Shaping an antibody interface against a Pseudomonas XRE-family regulator

The surface this antibody Fv covers is made of several helices and their connecting loops, where small nonpolar patches and exposed backbone lie among charged side chains. It belongs to a Pseudomonas transcriptional regulator with an XRE-family helix-turn-helix domain. Every structure and outcome here expresses a prediction model's view of the interface, not a laboratory measurement.

Target sequence: MKDKGIASEVGAAIAALRKQQRLTQAQVAESINVEKETVSRIETGVISPSLARLRQIADVLGCTPADLFRPGSPDALDQAHKIVELLQGLNENERAMVVRVVGEVAGALRQRPCKEA

Starting design: VH: DVQLQESGPSLVKPSQTLSLTCSVTGDSVGRRLWSWIRKFPGNRLEYMGYVINTGGTAYNPSLKSRISITRDTSKNQYYLDLNSVTTEDTATYYCANNIFGYWGQGTLVTVSA VL: DIVLTQSPATLSVTPGNSVSLSCRASQSIDNLLHWYQQKSHESPRLLIKFANNLESGIPSRFSGSGSGTDFTLSINSVETEDFGMYFCQQVLSDHRTFGGGTKLEIK

Predicted starting complex, target first:
Amino acid sequence: MKDKGIASEVGAAIAALRKQQRLTQAQVAESINVEKETVSRIETGVISPSLARLRQIADVLGCTPADLFRPGSPDALDQAHKIVELLQGLNENERAMVVRVVGEVAGALRQRPCKEA
Amino acid sequence: DVQLQESGPSLVKPSQTLSLTCSVTGDSVGRRLWSWIRKFPGNRLEYMGYVINTGGTAYNPSLKSRISITRDTSKNQYYLDLNSVTTEDTATYYCANNIFGYWGQGTLVTVSA
Amino acid sequence: DIVLTQSPATLSVTPGNSVSLSCRASQSIDNLLHWYQQKSHESPRLLIKFANNLESGIPSRFSGSGSGTDFTLSINSVETEDFGMYFCQQVLSDHRTFGGGTKLEIK
Repeated sequence: MKDKGIASEVGAAIAALRKQQRLTQAQVAESINVEKETVSRIETGVISPSLARLRQIADVLGCTPADLFRPGSPDALDQAHKIVELLQGLNENERAMVVRVVGEVAGALRQRPCKEA
Repeated sequence: DVQLQESGPSLVKPSQTLSLTCSVTGDSVGRRLWSWIRKFPGNRLEYMGYVINTGGTAYNPSLKSRISITRDTSKNQYYLDLNSVTTEDTATYYCANNIFGYWGQGTLVTVSA
Repeated sequence: DIVLTQSPATLSVTPGNSVSLSCRASQSIDNLLHWYQQKSHESPRLLIKFANNLESGIPSRFSGSGSGTDFTLSINSVETEDFGMYFCQQVLSDHRTFGGGTKLEIK
């Protein structure tokens, strides 16, 4: 991954979480009373939201403002890079299976310790 | 088409833990920000806290040592536990997603010996 | 801790007249304020998000204004269905504090 400006990184995080929450740019724009184009420009890093705007967006997306910033651990980023290396040489179906398994394992680990196992 | 419904005891004794359930239909508890809010006698509202998509929580600092909010995405429910209650915790308790305007009907919990 | 002071505590109005309800914050909260209506024996109803954004399904006679510390909820041509309690809420901090409320009475 190449180094990007903080506005671009925050914008990408907003876009990713919005899609995960199954919200359109129009729905976010309506909730915070801006034009849809403004949400698009925030997501692409063309404009930087104020701190108040970040709180509004975080509330709409069901997250904290801190979640809109990149996780700060160098070890987490290095591990993500290692996962990308493991995907090299796999076809599209094989990559999709690996991603699904990683998601299932990560989900299970968030639920531990589950006494009802 | 999103609906929220509180359930739990209507009477709790002092020093016990108040435990409530919010059942959600029409949306996933694994998404959004889900809140607990209470209304005291005399029409005073207090925001208690929330749980988000990662399972992370935030609590009103006045309750932080006594409150726990959790969720179960497989049942599509989230929960309130309030420890060491007193008669001053008597209130109507609401579950809500405030930014999208969804509220449960509320449940009155009386704390009395 | 952010204190929200609502005034007046009670407001009596004849249907057809317009009213304004005040909410004042103890420090600047930008536009991070919501307005709710609560009628007797009902759950709160979101009216306005972020100071001036009217919630879908809320009649256009309701409007909000203000930023910083001074906020106003306006009801143009009050109807009998509008009486009840009105609350403001700040969402800048994790306290997410409510104001003490204004009771709107029909007279």

Binder residues carry H: or L: for the heavy or light chain, and target residues have no prefix. Numbering is sequential along each chain. Each step modifies the parent, the best design so far.

The first step is L:Asp30Gln + L:Phe50Met, and the design ranks far lower. In the parent, L:Asp30 rests against Ala52, and the L:Phe50 ring covers Ser31, Ile32 and Gln56. The variant cannot be placed reliably, so its contacts are unknown. Losing the rigid ring is one plausible cause, and the starting design remains the parent.

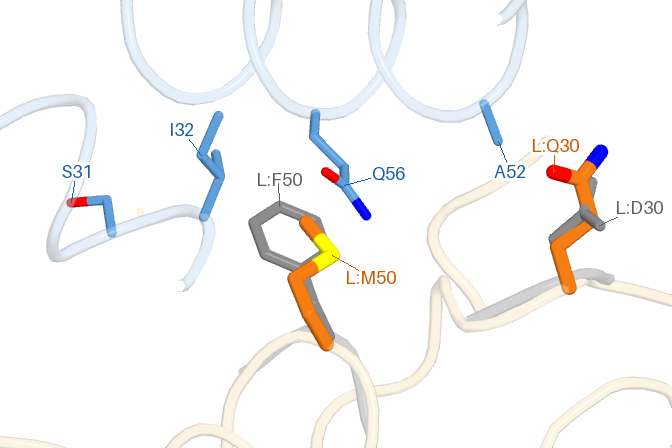
L:Asp30Gln + L:Phe50Met is laid onto the parent's pose, with old side chains gray, new ones orange, and target Ser31, Ile32, Ala52 and Gln56 blue. Only one of the repeated predictions is pictured each time, with dashes for its possible hydrogen bonds; a bond that most other predictions lack is treated as absent in the text.

With H:Ile52Ala + H:Gly56Ser, predicted affinity increases. Alanine keeps isoleucine's contact with Cys63 but gives up Gly62, while serine grazes Thr64, Asp67 and His81. Neighboring H:Asn53 now meets Gly62 and hydrogen-bonds to Gln21 and the Leu61 backbone, although H:Arg32 loses a bond to the Gln21 backbone. The pair may let the loop settle more closely, and both substitutions are kept.

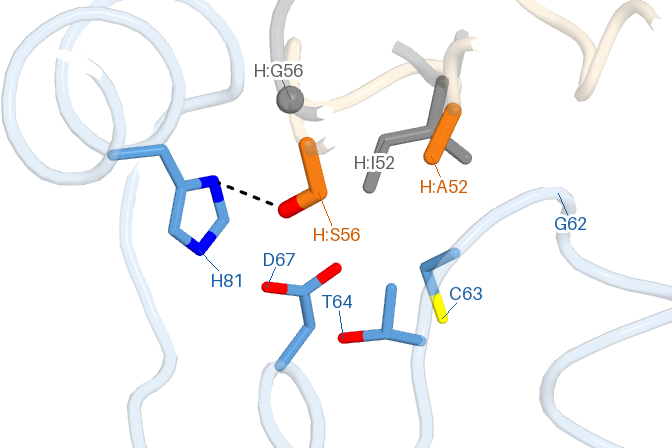
H:Ile52Ala + H:Gly56Ser is shown beside Gly62, Cys63, Thr64, Asp67 and His81.

After H:Ser56Tyr + L:Asn53Glu, the modelled interface deteriorates sharply. Tyrosine lies against Thr64. Glutamate still touches Asn33 but loses asparagine's hydrogen bonds to the backbone of Glu30 and Ser31. A carboxylate cannot donate to backbone carbonyls, which may explain the decline, though the bulky tyrosine could contribute. Neither is kept.

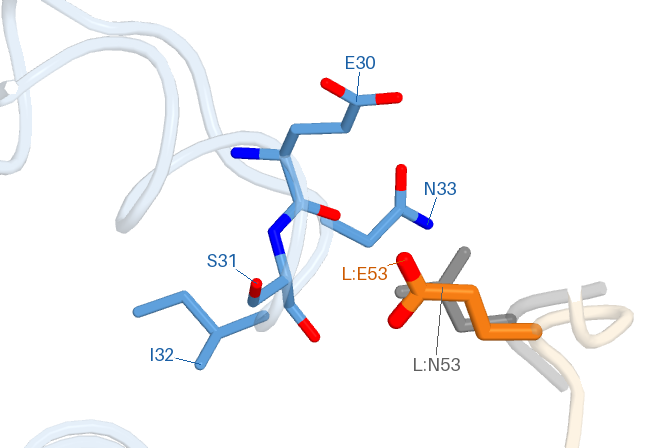
L:Asn53Glu is shown with Glu30, Ser31, Ile32 and Asn33.

H:Asn53Ser + L:Val91Ser ranks lower, so the parent stands. H:Ser53 bonds to the Gly62 backbone but lacks asparagine's links to Gln21 and Leu61. L:Ser91 gains hydrogen bonds to Arg55 and Asp59, which valine only brushes. These gains apparently fail to repay the losses.

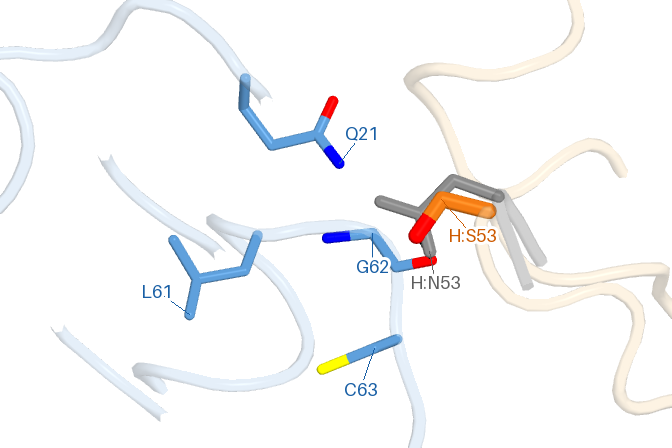
H:Asn53Ser appears beside Gln21, Leu61, Gly62 and Cys63.

For H:Asn53Phe + L:Leu92Asn, predicted affinity is higher, and this variant becomes the parent. Phenylalanine trades hydrogen bonds for packing across Leu17, Gln21, Gly62 and Cys63. L:Asn92 keeps leucine's backbone bond to Arg55. Broader nonpolar contact may help, but the two substitutions are not tested separately.

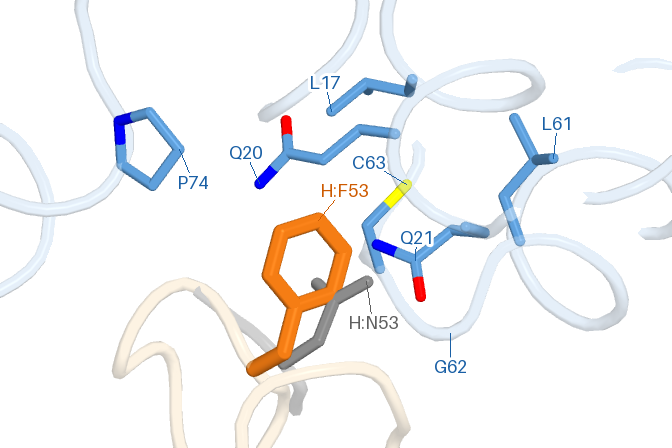
H:Asn53Phe is shown among Leu17, Gln21, Gly62 and Cys63.

Next comes H:Ser56Arg + L:Leu32Tyr, which ranks far lower and is dropped. The parent's H:Ser56 only skims the target, whereas L:Leu32 fits against Ala52, Arg55 and Gln56. No dependable arrangement emerges for the variant. Both replacements are larger, so crowding is a reasonable guess.

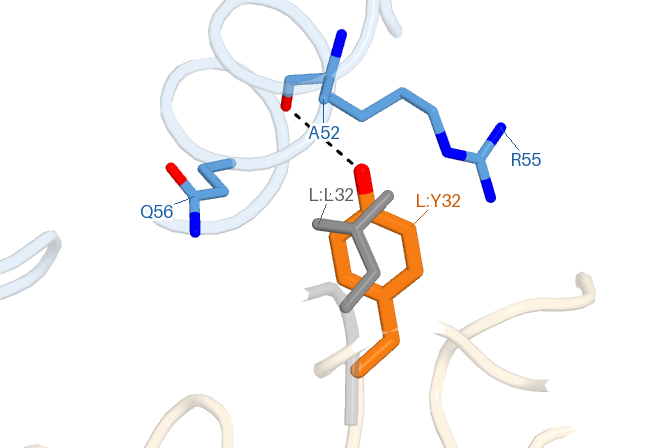
L:Leu32Tyr is drawn with Ala52, Arg55 and Gln56.

With H:Ser56Arg + H:Ile99Pro, predicted affinity decreases, and the parent is retained. Arginine gains a hydrogen bond to Thr64 and a salt bridge to Asp67, but approaches positively charged Arg70. Proline loses isoleucine's packing on Val60 and hardly reaches Asp59. Since H:Arg56 permits a defined complex here, L:Tyr32 is the likelier cause of the previous step's disruption.

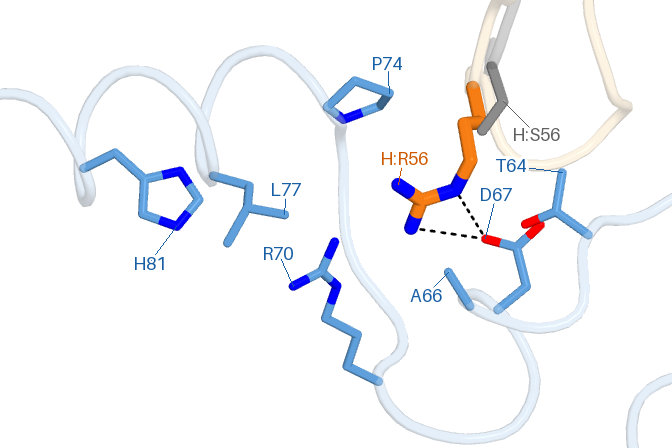
H:Ser56Arg appears near Thr64, Asp67, Arg70 and His81.

L:Leu32Met + L:Phe50Leu gives much lower predicted affinity and is discarded. Methionine keeps Arg55 and Gln56 but loses Ala52. L:Leu50 touches Ile32 and Gln56, as phenylalanine does, yet nearby L:Asn53 loses its bond to the Ser31 backbone. This patch seems to need particular shapes as well as hydrophobicity.

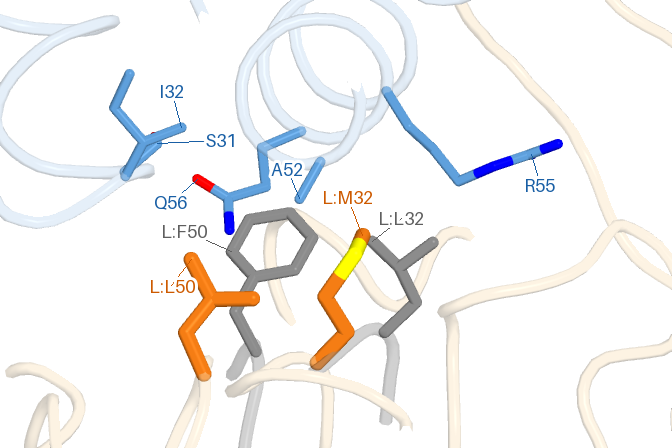
L:Leu32Met + L:Phe50Leu is shown with Ser31, Ile32, Ala52, Arg55 and Gln56.

On making H:Gly55Asn + L:Arg96His, the modelled interface deteriorates. Asparagine makes fuller contact with His81 than glycine does. Histidine removes a positive charge near Arg55, but also the salt bridge to Asp59, and makes no lasting contact. The lost ion pair probably outweighs the gains, and the parent is unchanged.

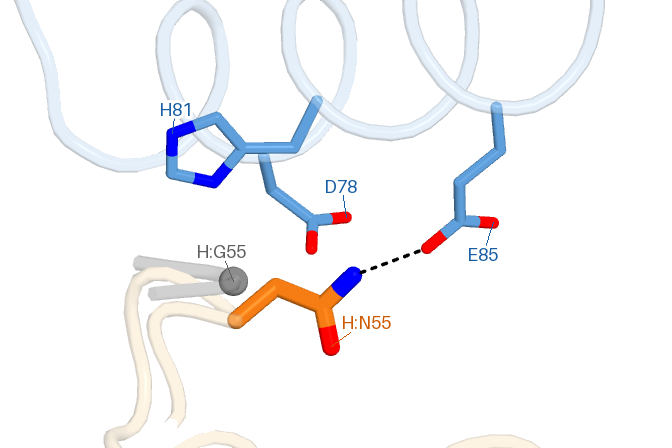
H:Gly55Asn is drawn beside Asp78, His81 and Glu85.

H:Phe53Leu + H:Ser56Ala ranks about level with the parent and is not adopted. Leucine keeps Gly62 and Cys63, exchanging Leu17 and Gln21 for Pro74 and a backbone bond with Gly62. Alanine settles against His81, and H:Thr54 reaches Leu77. The redistributed packing appears to balance out.

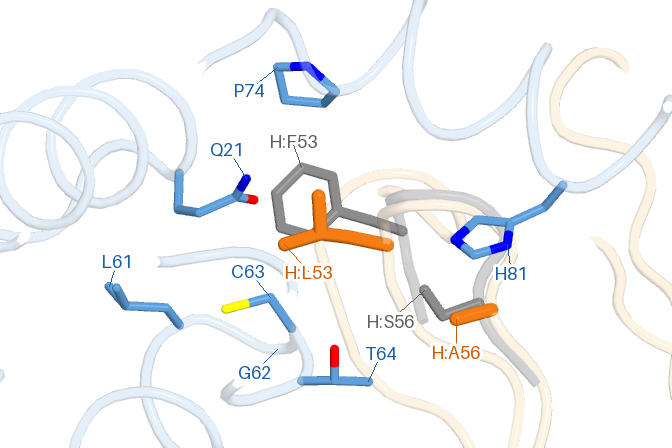
H:Phe53Leu + H:Ser56Ala appears with Gln21, Gly62, Cys63, Pro74 and His81.

After H:Arg31Tyr + H:Asn98Ser, predicted affinity is essentially unchanged. Tyrosine replaces a like-charge encounter with Arg22 by a hydrogen bond. Serine, however, loses asparagine's contact with Gly62 and its bonds to the backbone of Asp59 and Val60. A gain may be cancelling a loss, and the parent stays.

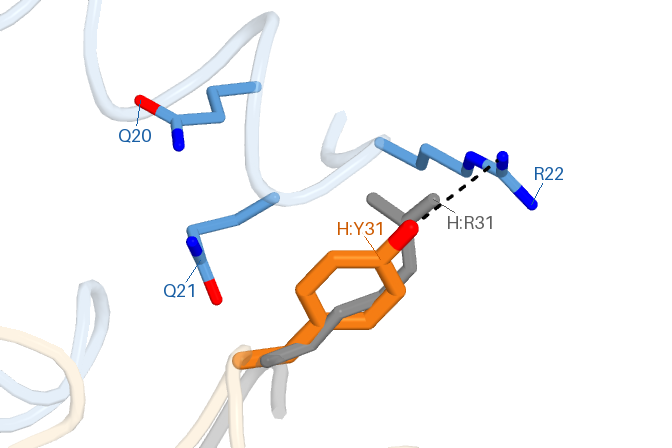
H:Arg31Tyr is shown beside Gln20, Gln21 and Arg22.

With H:Thr57Ile + H:Ile99Leu, the modelled interface improves, and both substitutions are carried forward. Isoleucine reaches Glu85, where threonine has no stable contact. Leucine keeps Val60 and adds Asp59, perhaps because it branches farther from the backbone. Either extension of the packing could account for the gain.

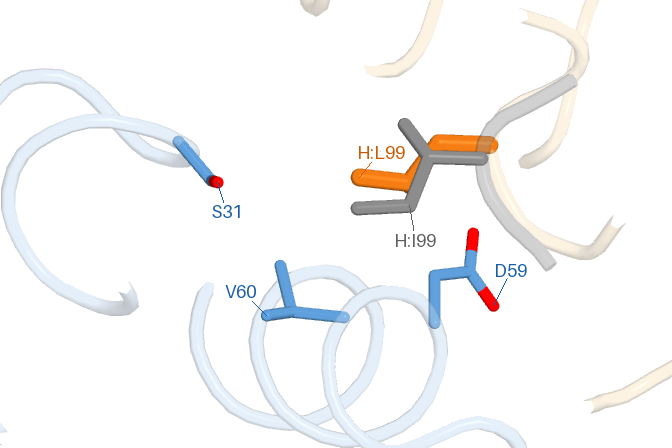
H:Ile99Leu is drawn with Ser31, Asp59 and Val60.

H:Gly30Ser + H:Leu33Gln ranks about the same and is set aside. Neither H:Gly30 nor its replacement engages the target. Glutamine keeps leucine's Gly62 contact and adds hydrogen bonds to Asp59 and the Cys63 backbone, while L:Asn92 loses its bond to Arg55. That loss and the cost of desolvating an amide may offset the new bonds.

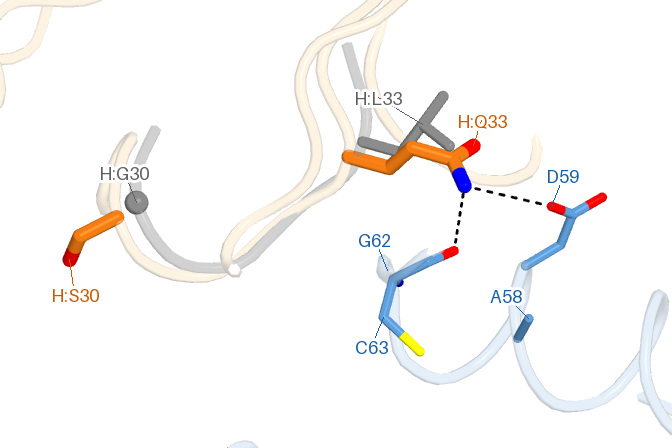
H:Gly30Ser + H:Leu33Gln is shown with Ala58, Asp59, Gly62 and Cys63.

For H:Phe53Ser + L:Asn31Asp, predicted affinity holds roughly steady, and the parent remains. Serine replaces the ring's packing with hydrogen bonds to Gln21 and the Gly62 backbone, while aspartate preserves the bond to Gln56. The earlier H:Ser53 variant lacks this Gln21 bond, suggesting that well-placed polar contacts can stand in for the ring.

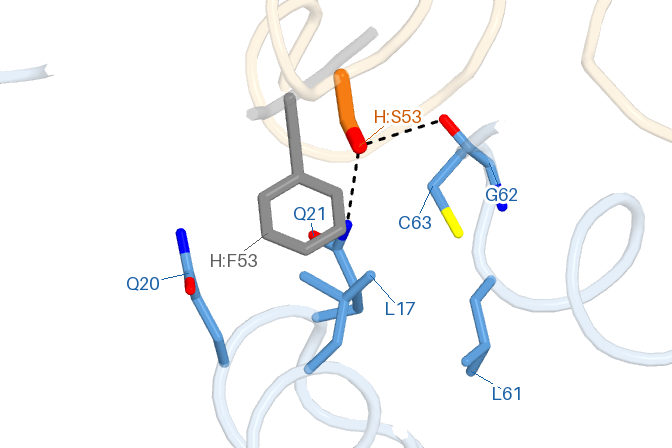
H:Phe53Ser appears among Leu17, Gln21, Gly62 and Cys63.

With H:Arg32Thr + H:Leu99Asp, predicted affinity decreases steeply, and neither is retained. Threonine rests on Gly62, which arginine only grazes, but aspartate loses leucine's contacts with Asp59 and Val60. H:Phe53 also loses Gln21 and its backbone bond with Gly62. A carboxylate probably suits neither acidic Asp59 nor nonpolar Val60.

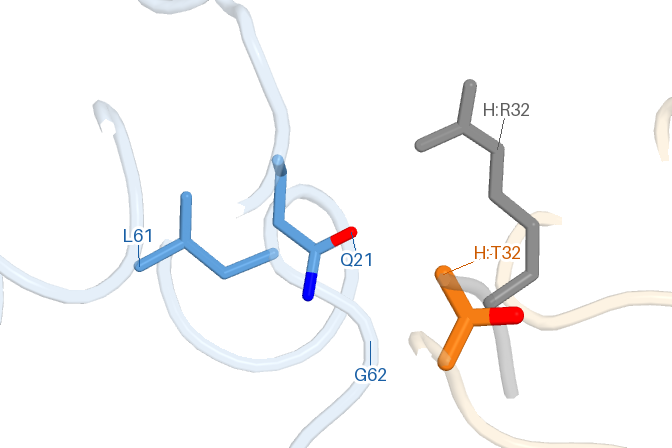
H:Arg32Thr is drawn beside Gln21, Leu61 and Gly62.

The best design carries H:Ile52Ala + H:Asn53Phe + H:Gly56Ser + H:Thr57Ile + H:Ile99Leu + L:Leu92Asn. It ranks far higher than the start, and its interface is predicted with confidence.

Final design: VH: DVQLQESGPSLVKPSQTLSLTCSVTGDSVGRRLWSWIRKFPGNRLEYMGYVAFTGSIAYNPSLKSRISITRDTSKNQYYLDLNSVTTEDTATYYCANNLFGYWGQGTLVTVSA VL: DIVLTQSPATLSVTPGNSVSLSCRASQSIDNLLHWYQQKSHESPRLLIKFANNLESGIPSRFSGSGSGTDFTLSINSVETEDFGMYFCQQVNSDHRTFGGGTKLEIK

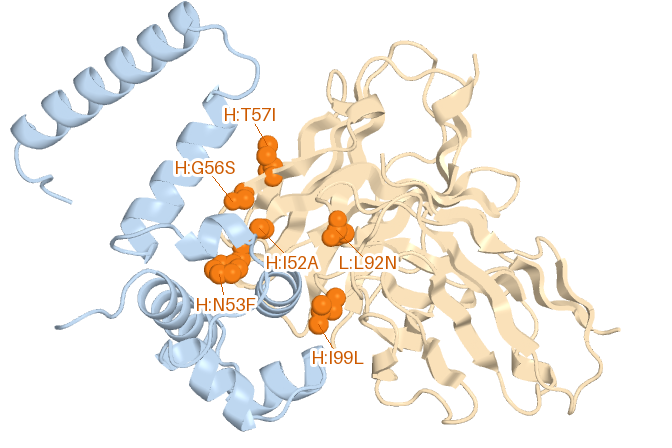
The whole complex shows the target in pale blue and the binder in pale orange, with substituted side chains as orange spheres.

Because substitutions come in pairs, preferences at single positions are inferences. In the heavy chain, the predictions favor nonpolar H:Leu99 against Asp59 and Val60, with the H:Asn98 amide bonding to their backbone. H:Phe53 covers the Gly62 loop, though leucine or serine can serve in some combinations. Small H:Ala52 and H:Ser56 flank it, H:Thr54 and H:Ser56 hydrogen-bond to Asp67, and H:Ile57 reaches Glu85.

In the light chain, the predictions favor keeping the shapes of L:Leu32 and aromatic L:Phe50 around Gln56, a hydrogen-bond donor at L:Asn53, and the charges pairing L:Arg96 with Asp59 and L:Asp94 with Arg55. They disfavor reshaping that light-chain packing, bulky replacements for H:Ser56, glutamate in place of L:Asn53, and proline or aspartate in place of H:Leu99.